Biochemist: The target is a hemerythrin-like domain-containing protein from the Sinorhizobium/Ensifer group.

Its sequence is: MITRIKGLAPSHGAQSRPPTKAAAEPLAWLAEAHKDQLAICDSLEAIADNLPEIDREICAYAARMLGPLLRELHAGEERLVFACIERRSGDDPALAAMLEELKYEHCEDECYAEELSEMLARLGAADASANAETAGYMLRGFFTNVRRHIAFEQECLRGILARHRGEQPGTLPA

The starting minibinder is: GEEEKREVIRQIKEVAQAMKGEYSEEEIEEIQEDVQSWSLDELETYLEELIIRLPAKNVIYELEKMLGLN

The two are predicted to dock like this:
Amino acid sequence: MITRIKGLAPSHGAQSRPPTKAAAEPLAWLAEAHKDQLAICDSLEAIADNLPEIDREICAYAARMLGPLLRELHAGEERLVFACIERRSGDDPALAAMLEELKYEHCEDECYAEELSEMLARLGAADASANAETAGYMLRGFFTNVRRHIAFEQECLRGILARHRGEQPGTLPA
Amino acid sequence: GEEEKREVIRQIKEVAQAMKGEYSEEEIEEIQEDVQSWSLDELETYLEELIIRLPAKNVIYELEKMLGLN
């Protein structure tokens, strides 16, 4: 992989031991889901970097898969991670408000993904209405937003876990 | 019971194998050994976690292949 995320490439060497019970923790799953989303962002960036040169097959594929994929990953985060945190925290209005803000950002990025998918579909079909400069702005805006959301989400959840580590060490939901 | 746990463990292997480029055969064997002691609930949770990520791993693999990045 020449241009793939060199600094973010998974380490499969001496640390390739398969997951344990601790790896089934919601945060372990979240870290992997975030790595997946960042890898997709890198592919979208590669598409943007090649513009105005267009590979129609790649654009058509991305157009079909991006929206459903992001929705499924976000649903997983909300069901497996956010719901778990809410159950362990009891009634904490500040925590609930923060999780609702993260869910709101999920919806915003999903809406953006739909608009981006429509543009990618037009590029894949060589539609005369497709504009490479516009597509480039949309691609970069999208993966920049996703990267920013991931960083924000990690920071928010790190703070929550620091608090819960003092009260309830991280374990899977009973 | 034990029959249900064996079926979930088998499905974990299948899903892990289907995650293109993610696990070596050795890593899958290690997963299979590590999960033997888990409760059914833990096994089902882990399986769900893998299933949700499976499409993402395959999309990443296909995009990288089409872009000439793998």
């Amino acid at each position: 992989m020449i241009t793939r995320i060199k600094g973010l490439a998974p380490s499969h060497g001496a640390q390739s031991r398969p997951p344990t019970k601790a790896a089934a923790e919601p945060l372990a799953w979240l870290a992997e889901a975030h790595k997946d989303q960042l890898a997709i962002c890198d592919s979208l960036e590669a598409i943007a970097d090649n513009l105005p040169e267009i590979d129609r097959e790649i654009c058509a594929y991305a157009a079909r898969m991006l929206g459903p994929l992001l929705r499924e990953l976000h649903a997983g985060e909300e069901r497996l991670v956010f719901a778990c945190i809410e159950r362990r925290s009891g009634d904490d209005p500040a925590l609930a408000a923060m999780l609702e803000e993260l869910k709101y950002e999920h919806c915003e990025d999903e809406c953006y993904a739909e608009e981006l998918s429509e543009m990618l579909a037009r590029l894949g079909a060589a539609d005369a209405s497709a504009n490479a400069e516009t597509a480039g702005y949309m691609l970069r805006g999208f993966f920049t937003n996703v990267r920013r959301h991931i960083a924000f989400e990690q920071e928010c959840l790190r703070g929550i876990l620091a608090r819960h580590r003092g009260e309830q060490p991280g374990t899977l939901p009973a | 019971g034990e029959e249900e746990k064996r079926e979930v463990i088998r499905q974990i292997k299948e899903v892990a194998q289907a995650m293109k480029g993610e696990y070596s055969e050795e890593e899958i064997e290690e997963i299979q050994e590590d999960v033997q002691s888990w409760s059914l609930d833990e096994l089902e949770t882990y399986l769900e976690e893998l299933i949700i990520r499976l499409p993402a791993k395959n999309v990443i693999y296909e995009l990288e292949k089409m872009l000439g990045l793998n």

Structural biologist: Every structure and binding outcome we discuss is a computational prediction, not a measurement.

Biochemist: What does I31M do in the binder's second helix?

Structural biologist: It scores level with the starting design, which remains the baseline. I31 rests against target P19, whereas methionine finds no lasting partner and the pose shifts. That contact seems dispensable.

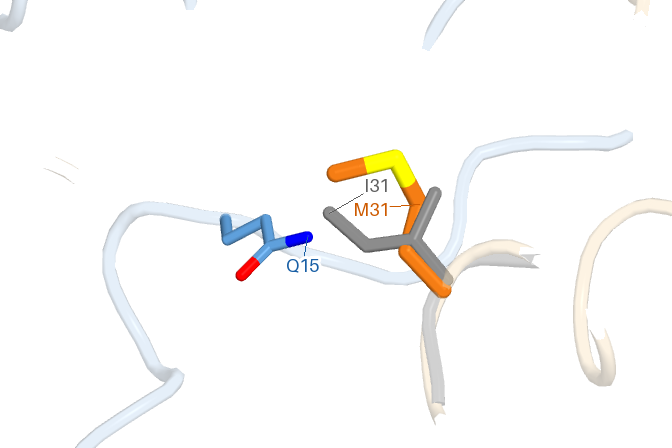
I31M near target Q15, with the old binder overlaid on the new pose, the old side chain gray, the new one orange and target residues blue. Throughout, dashed lines are the polar contacts of just the one model drawn; some don't hold up in repeat predictions, and the text doesn't count them.

Biochemist: And E64F, in the third helix?

Structural biologist: That candidate scores far below the baseline and is dropped. E64 only grazes target S43, yet with phenylalanine the binder cannot be placed reliably. A bulky aromatic ring may suit this edge poorly, though there are no dependable contacts to show why.

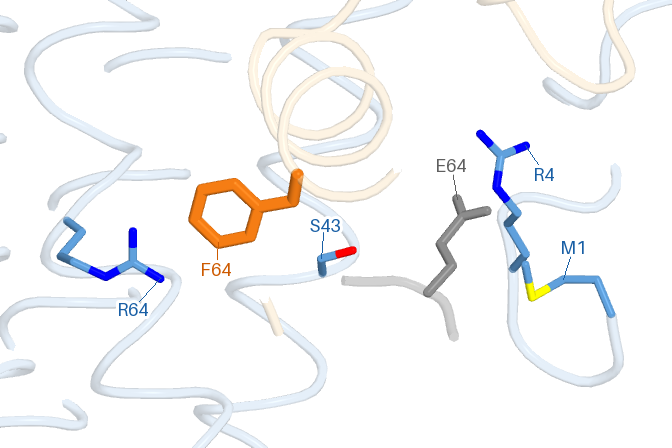
E64F overlaid on the earlier pose, with target M1, R4, S43 and R64.

Biochemist: What about I60V in the third helix, with N70M at the binder's tail?

Structural biologist: Together they score above the baseline, and both are kept. Valine meets target D36, A39 and I40, just as isoleucine does, while position 70 has no regular partner either way. The pose shifts, and binder V59 now reaches target I40 too. The helix may sit more snugly, but neither edit can take the credit alone.

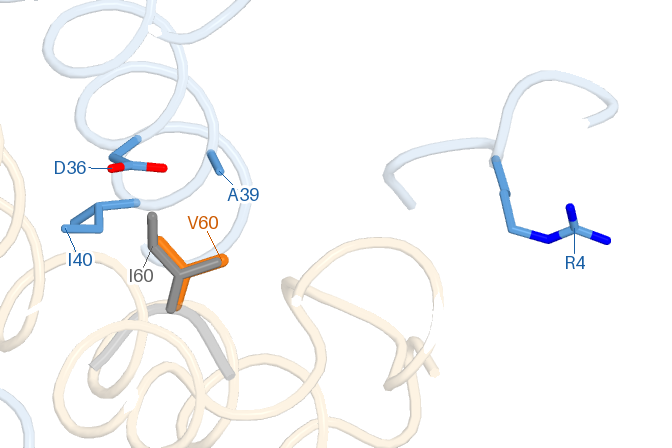
I60V with target R4, D36, A39 and I40.

Biochemist: How do E48Y and E62Y fare, both in the third helix?

Structural biologist: They score far below the baseline and are discarded. Binder E48 forms a salt bridge with target R79, and E62 lies against target Y61. With the tyrosines, no trustworthy pose emerges. Losing the charge pair is a plausible cause, but either ring could be responsible.

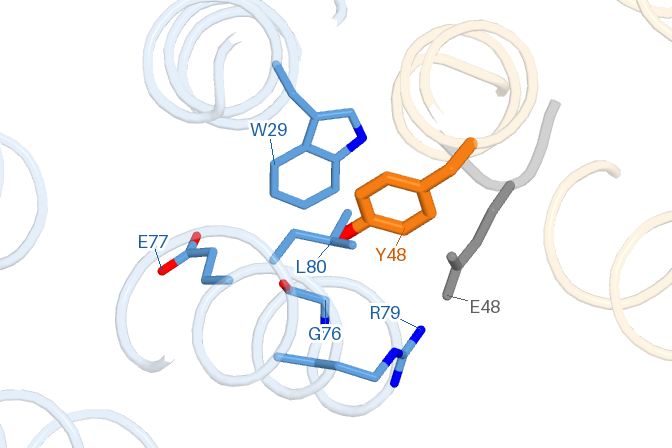
E48Y overlaid on the earlier pose, with target W29, G76, R79 and L80.

Biochemist: Suppose the binder takes S24D in a loop and K57Y in the third helix.

Structural biologist: The pair scores far below the baseline, so neither stays. Position 24 remains off the interface. K57 pairs with target D36, though it also sits near the like charge of target K35. Tyrosine instead meets target H12. In the shifted pose, binder E64 and M70 touch target P10 and H12 respectively, while binder R53 leaves target W29. The new contacts apparently fail to make up for the old ones.

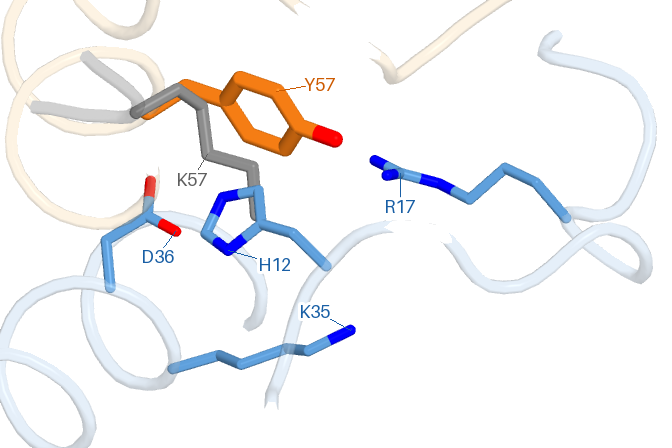
K57Y with target H12, R17, K35 and D36.

Biochemist: What happens with E49M, in the third helix?

Structural biologist: It scores above the baseline and is carried forward. Methionine keeps glutamate's packing and backbone hydrogen bond with target W29, and adds target A24. A flexible, nonpolar chain probably suits that ring and methyl group better than a carboxylate does. As the pose adjusts, binder D34 gains packing and a hydrogen bond with target T20, and binder E42 forms a salt bridge with target K21.

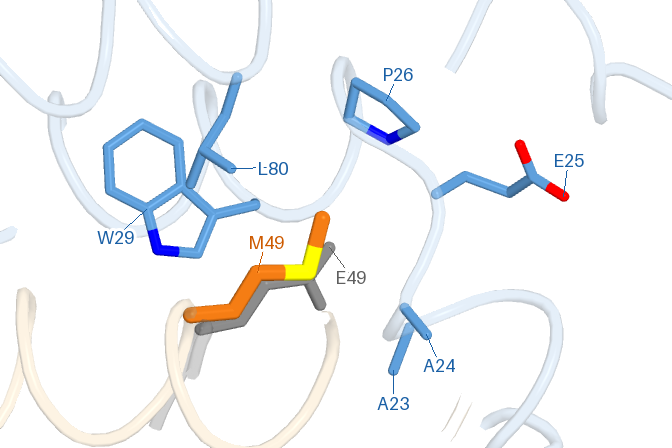
E49M with target A24, P26, W29 and L80.

Biochemist: And V59I with E62K, further along that helix?

Structural biologist: This candidate scores below the baseline, which stands. Isoleucine retains target Y61, M65 and L69 but loses I40, while lysine still leans on target Y61. Elsewhere, the hydrogen bond to target T20 disappears, and binder W38 and E42 lose their packing and salt bridge with target K21. Those losses may explain the drop, without telling us which edit causes it.

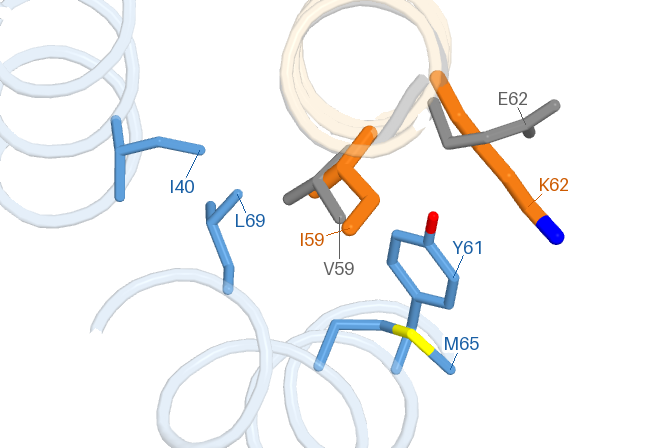
V59I and E62K with target I40, Y61, M65 and L69.

Biochemist: What does L67Q do near the end of the third helix?

Structural biologist: It scores about the same as the baseline, so leucine stays. Leucine touches target S43, A46 and I58. Glutamine gives up A46 but hydrogen-bonds to both the side chain and backbone of S43, seemingly an even trade.

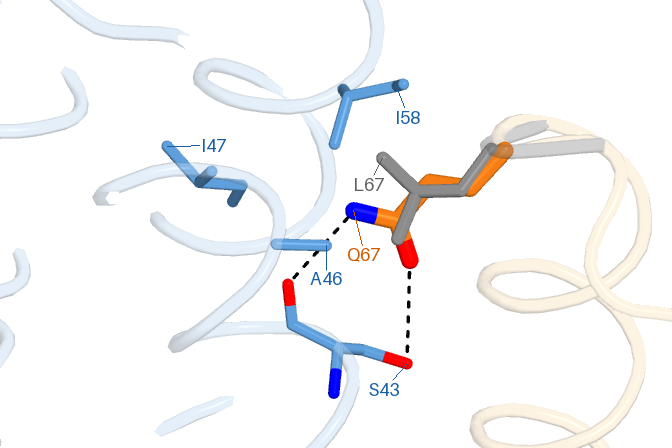
L67Q with target S43, A46, I47 and I58.

Biochemist: How about V59F in the same helix?

Structural biologist: It scores on a par with the baseline and is not adopted. The ring keeps valine's partners, target I40, Y61, M65 and L69, and adds A62. However, binder A56 loses target L69, and binder V60 loses target D36. This hydrophobic patch appears to accept extra bulk without rewarding it.

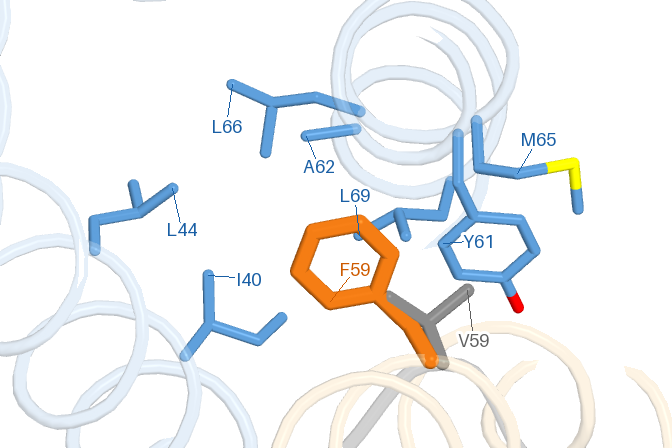
V59F with target I40, Y61, A62, M65 and L69.

Biochemist: What comes of I9R in the first helix, with K57V in the third?

Structural biologist: The candidate scores above the baseline and replaces it. Position 9 has no persistent target contact before or after. Valine gives up lysine's salt bridge and only brushes target D36, and binder A56 loses target L69. The contacts don't explain the gain, and the edits can't be separated, but that salt bridge is evidently not essential.

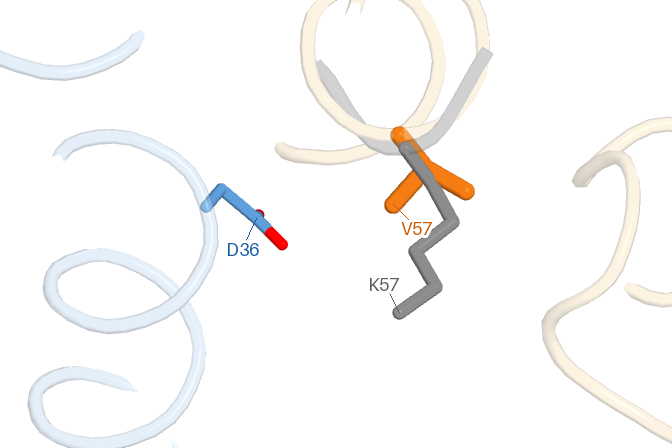
K57V with target D36.

Biochemist: And I52M with L63D, both in the third helix?

Structural biologist: They score far below the baseline and are set aside. Binder I52 nestles among target W29, L73, G76 and L80, and L63 lies against target S43 and Y61. The edited binder takes a different pose, with methionine on target H34, K35 and L38 and aspartate out of steady contact. Burying a charge in leucine's place would probably be costly, though the methionine may contribute too.

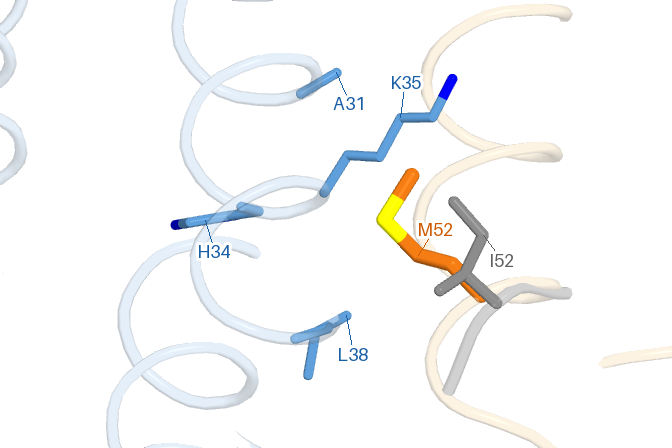
I52M with target A31, H34, K35 and L38, with the old binder overlaid on the new pose.

Biochemist: What about D34N in the second helix and M49R in the third?

Structural biologist: That pair scores below the baseline and is not kept. D34 has a salt bridge to target R17 and a hydrogen bond to target T20, whereas asparagine merely skims target P19. Arginine keeps the contacts with target W29 and reaches P26, but swaps packing on target A24 for a hydrogen bond to its backbone. Binder A56 regains target L69, yet binder W38, I52 and V59 each lose a nonpolar partner. Both the missing charge pair and the reduced packing could matter.

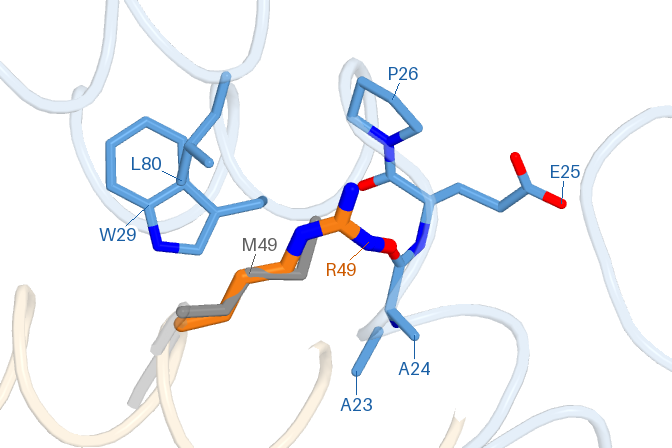
M49R with target A24, P26, W29 and L80.

Biochemist: How does W38R, in the loop before the third helix, do alongside R53H within it?

Structural biologist: The result scores below the baseline, so both are left behind. W38 spreads across target T20, K21 and A24, while arginine only hydrogen-bonds to the T20 backbone. R53 lies on target W29 and forms salt bridges with target E32 and D36. Histidine substitutes hydrogen bonds for those bridges and leaves W29. The pose shifts, with gains and losses elsewhere. I suspect the broad ring and the long positive side chain each fit better, but neither is tested alone.

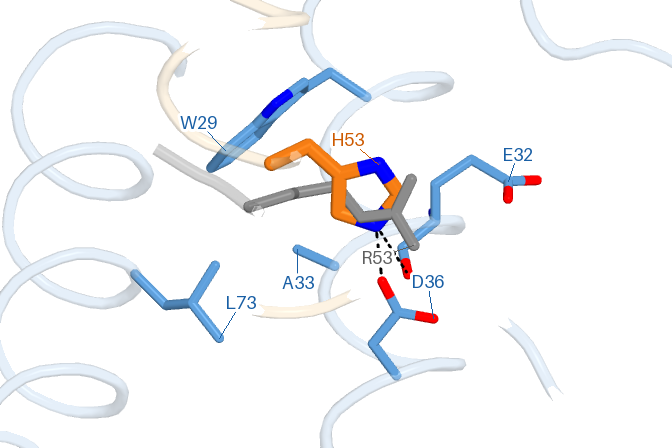
R53H with target W29, E32, A33 and D36.

Biochemist: What follows from E27D in the second helix, with V60I in the third?

Structural biologist: They score level with the baseline, which is unchanged. Aspartate keeps the contact with target R17 and adds a salt bridge, and binder Y23 and I31 also reach that arginine. Isoleucine meets target D36, A39 and I40, as valine does. Either seems acceptable at position 60, unless the two edits offset each other.

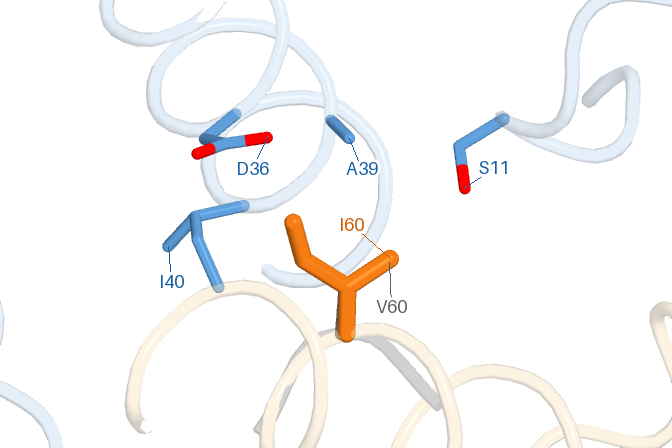
V60I with target S11, D36, A39 and I40.

Biochemist: And I51E with E64K, in the third helix?

Structural biologist: The candidate scores much like the baseline and is not retained. Position 51 has no stable target partner in either form. E64 lightly touches target A39 and S43, and lysine just grazes S43. This edge seems to tolerate either charge.

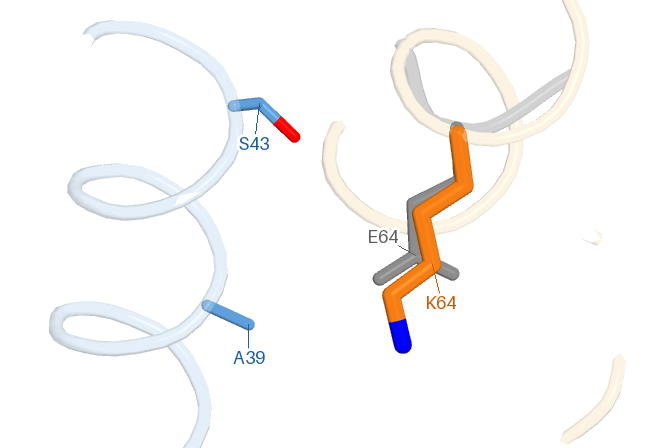
E64K with target A39 and S43.

Biochemist: What about G1S at the binder's start, with L67Q in the third helix?

Structural biologist: They score even with the baseline, and neither is carried forward. Position 1 stays off the interface. Glutamine again hydrogen-bonds to target S43 and keeps I58, but loses leucine's contacts with A46 and I47. Binder A56 gains target L69 while V59 loses target I40. The polar bonds again seem to balance the lost packing.

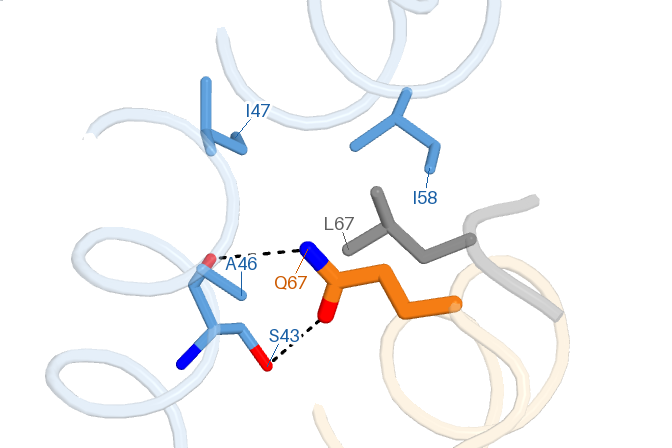
L67Q with target S43, A46, I47 and I58.

Biochemist: Which design comes out best overall?

Structural biologist: The one carrying I9R, E49M, K57V, I60V and N70M. It scores far above the start, and its interface is predicted with confidence.

Its sequence is: GEEEKREVRRQIKEVAQAMKGEYSEEEIEEIQEDVQSWSLDELETYLEMLIIRLPAVNVVYELEKMLGLM

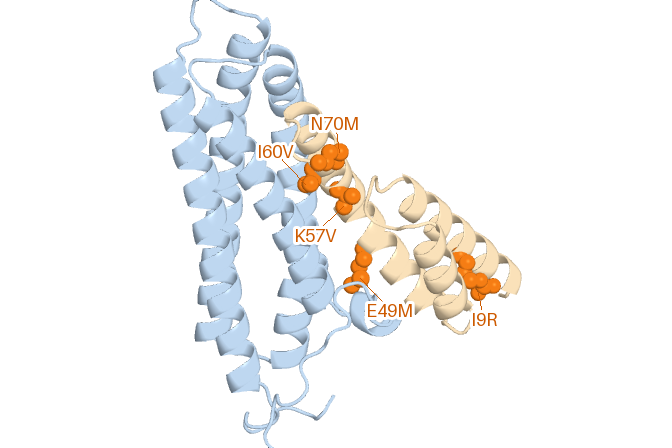
The final complex, with the target pale blue, the binder pale orange and the side chains that differ from the start as orange spheres.

Biochemist: So what does this target want from a binder?

Structural biologist: The predictions favor a long helix with a mostly nonpolar face. Binder M49 and I52 cover the region around target W29, and methionine at 49 is the only gain traced to a single edit. Binder A56, V59, V60, L63, M66 and L67 extend that face across target L73, I40, Y61 and I58. Phenylalanine at 59 and glutamine at 67 are tolerated without benefit.

Around that face, the models favor keeping binder W38 against target T20, K21 and A24, along with complementary charges: binder D34 with target R17, E42 with target K21, E48 with target R79, and R53 with target E32 and D36. That evidence comes from contacts and paired edits, and not every salt bridge pays, since valine serves at binder position 57.

The predictions argue against phenylalanine at binder position 64. Less certainly, because the edits come in pairs, they also disfavor tyrosine at 48, 57 or 62, and methionine at 52 together with aspartate at 63.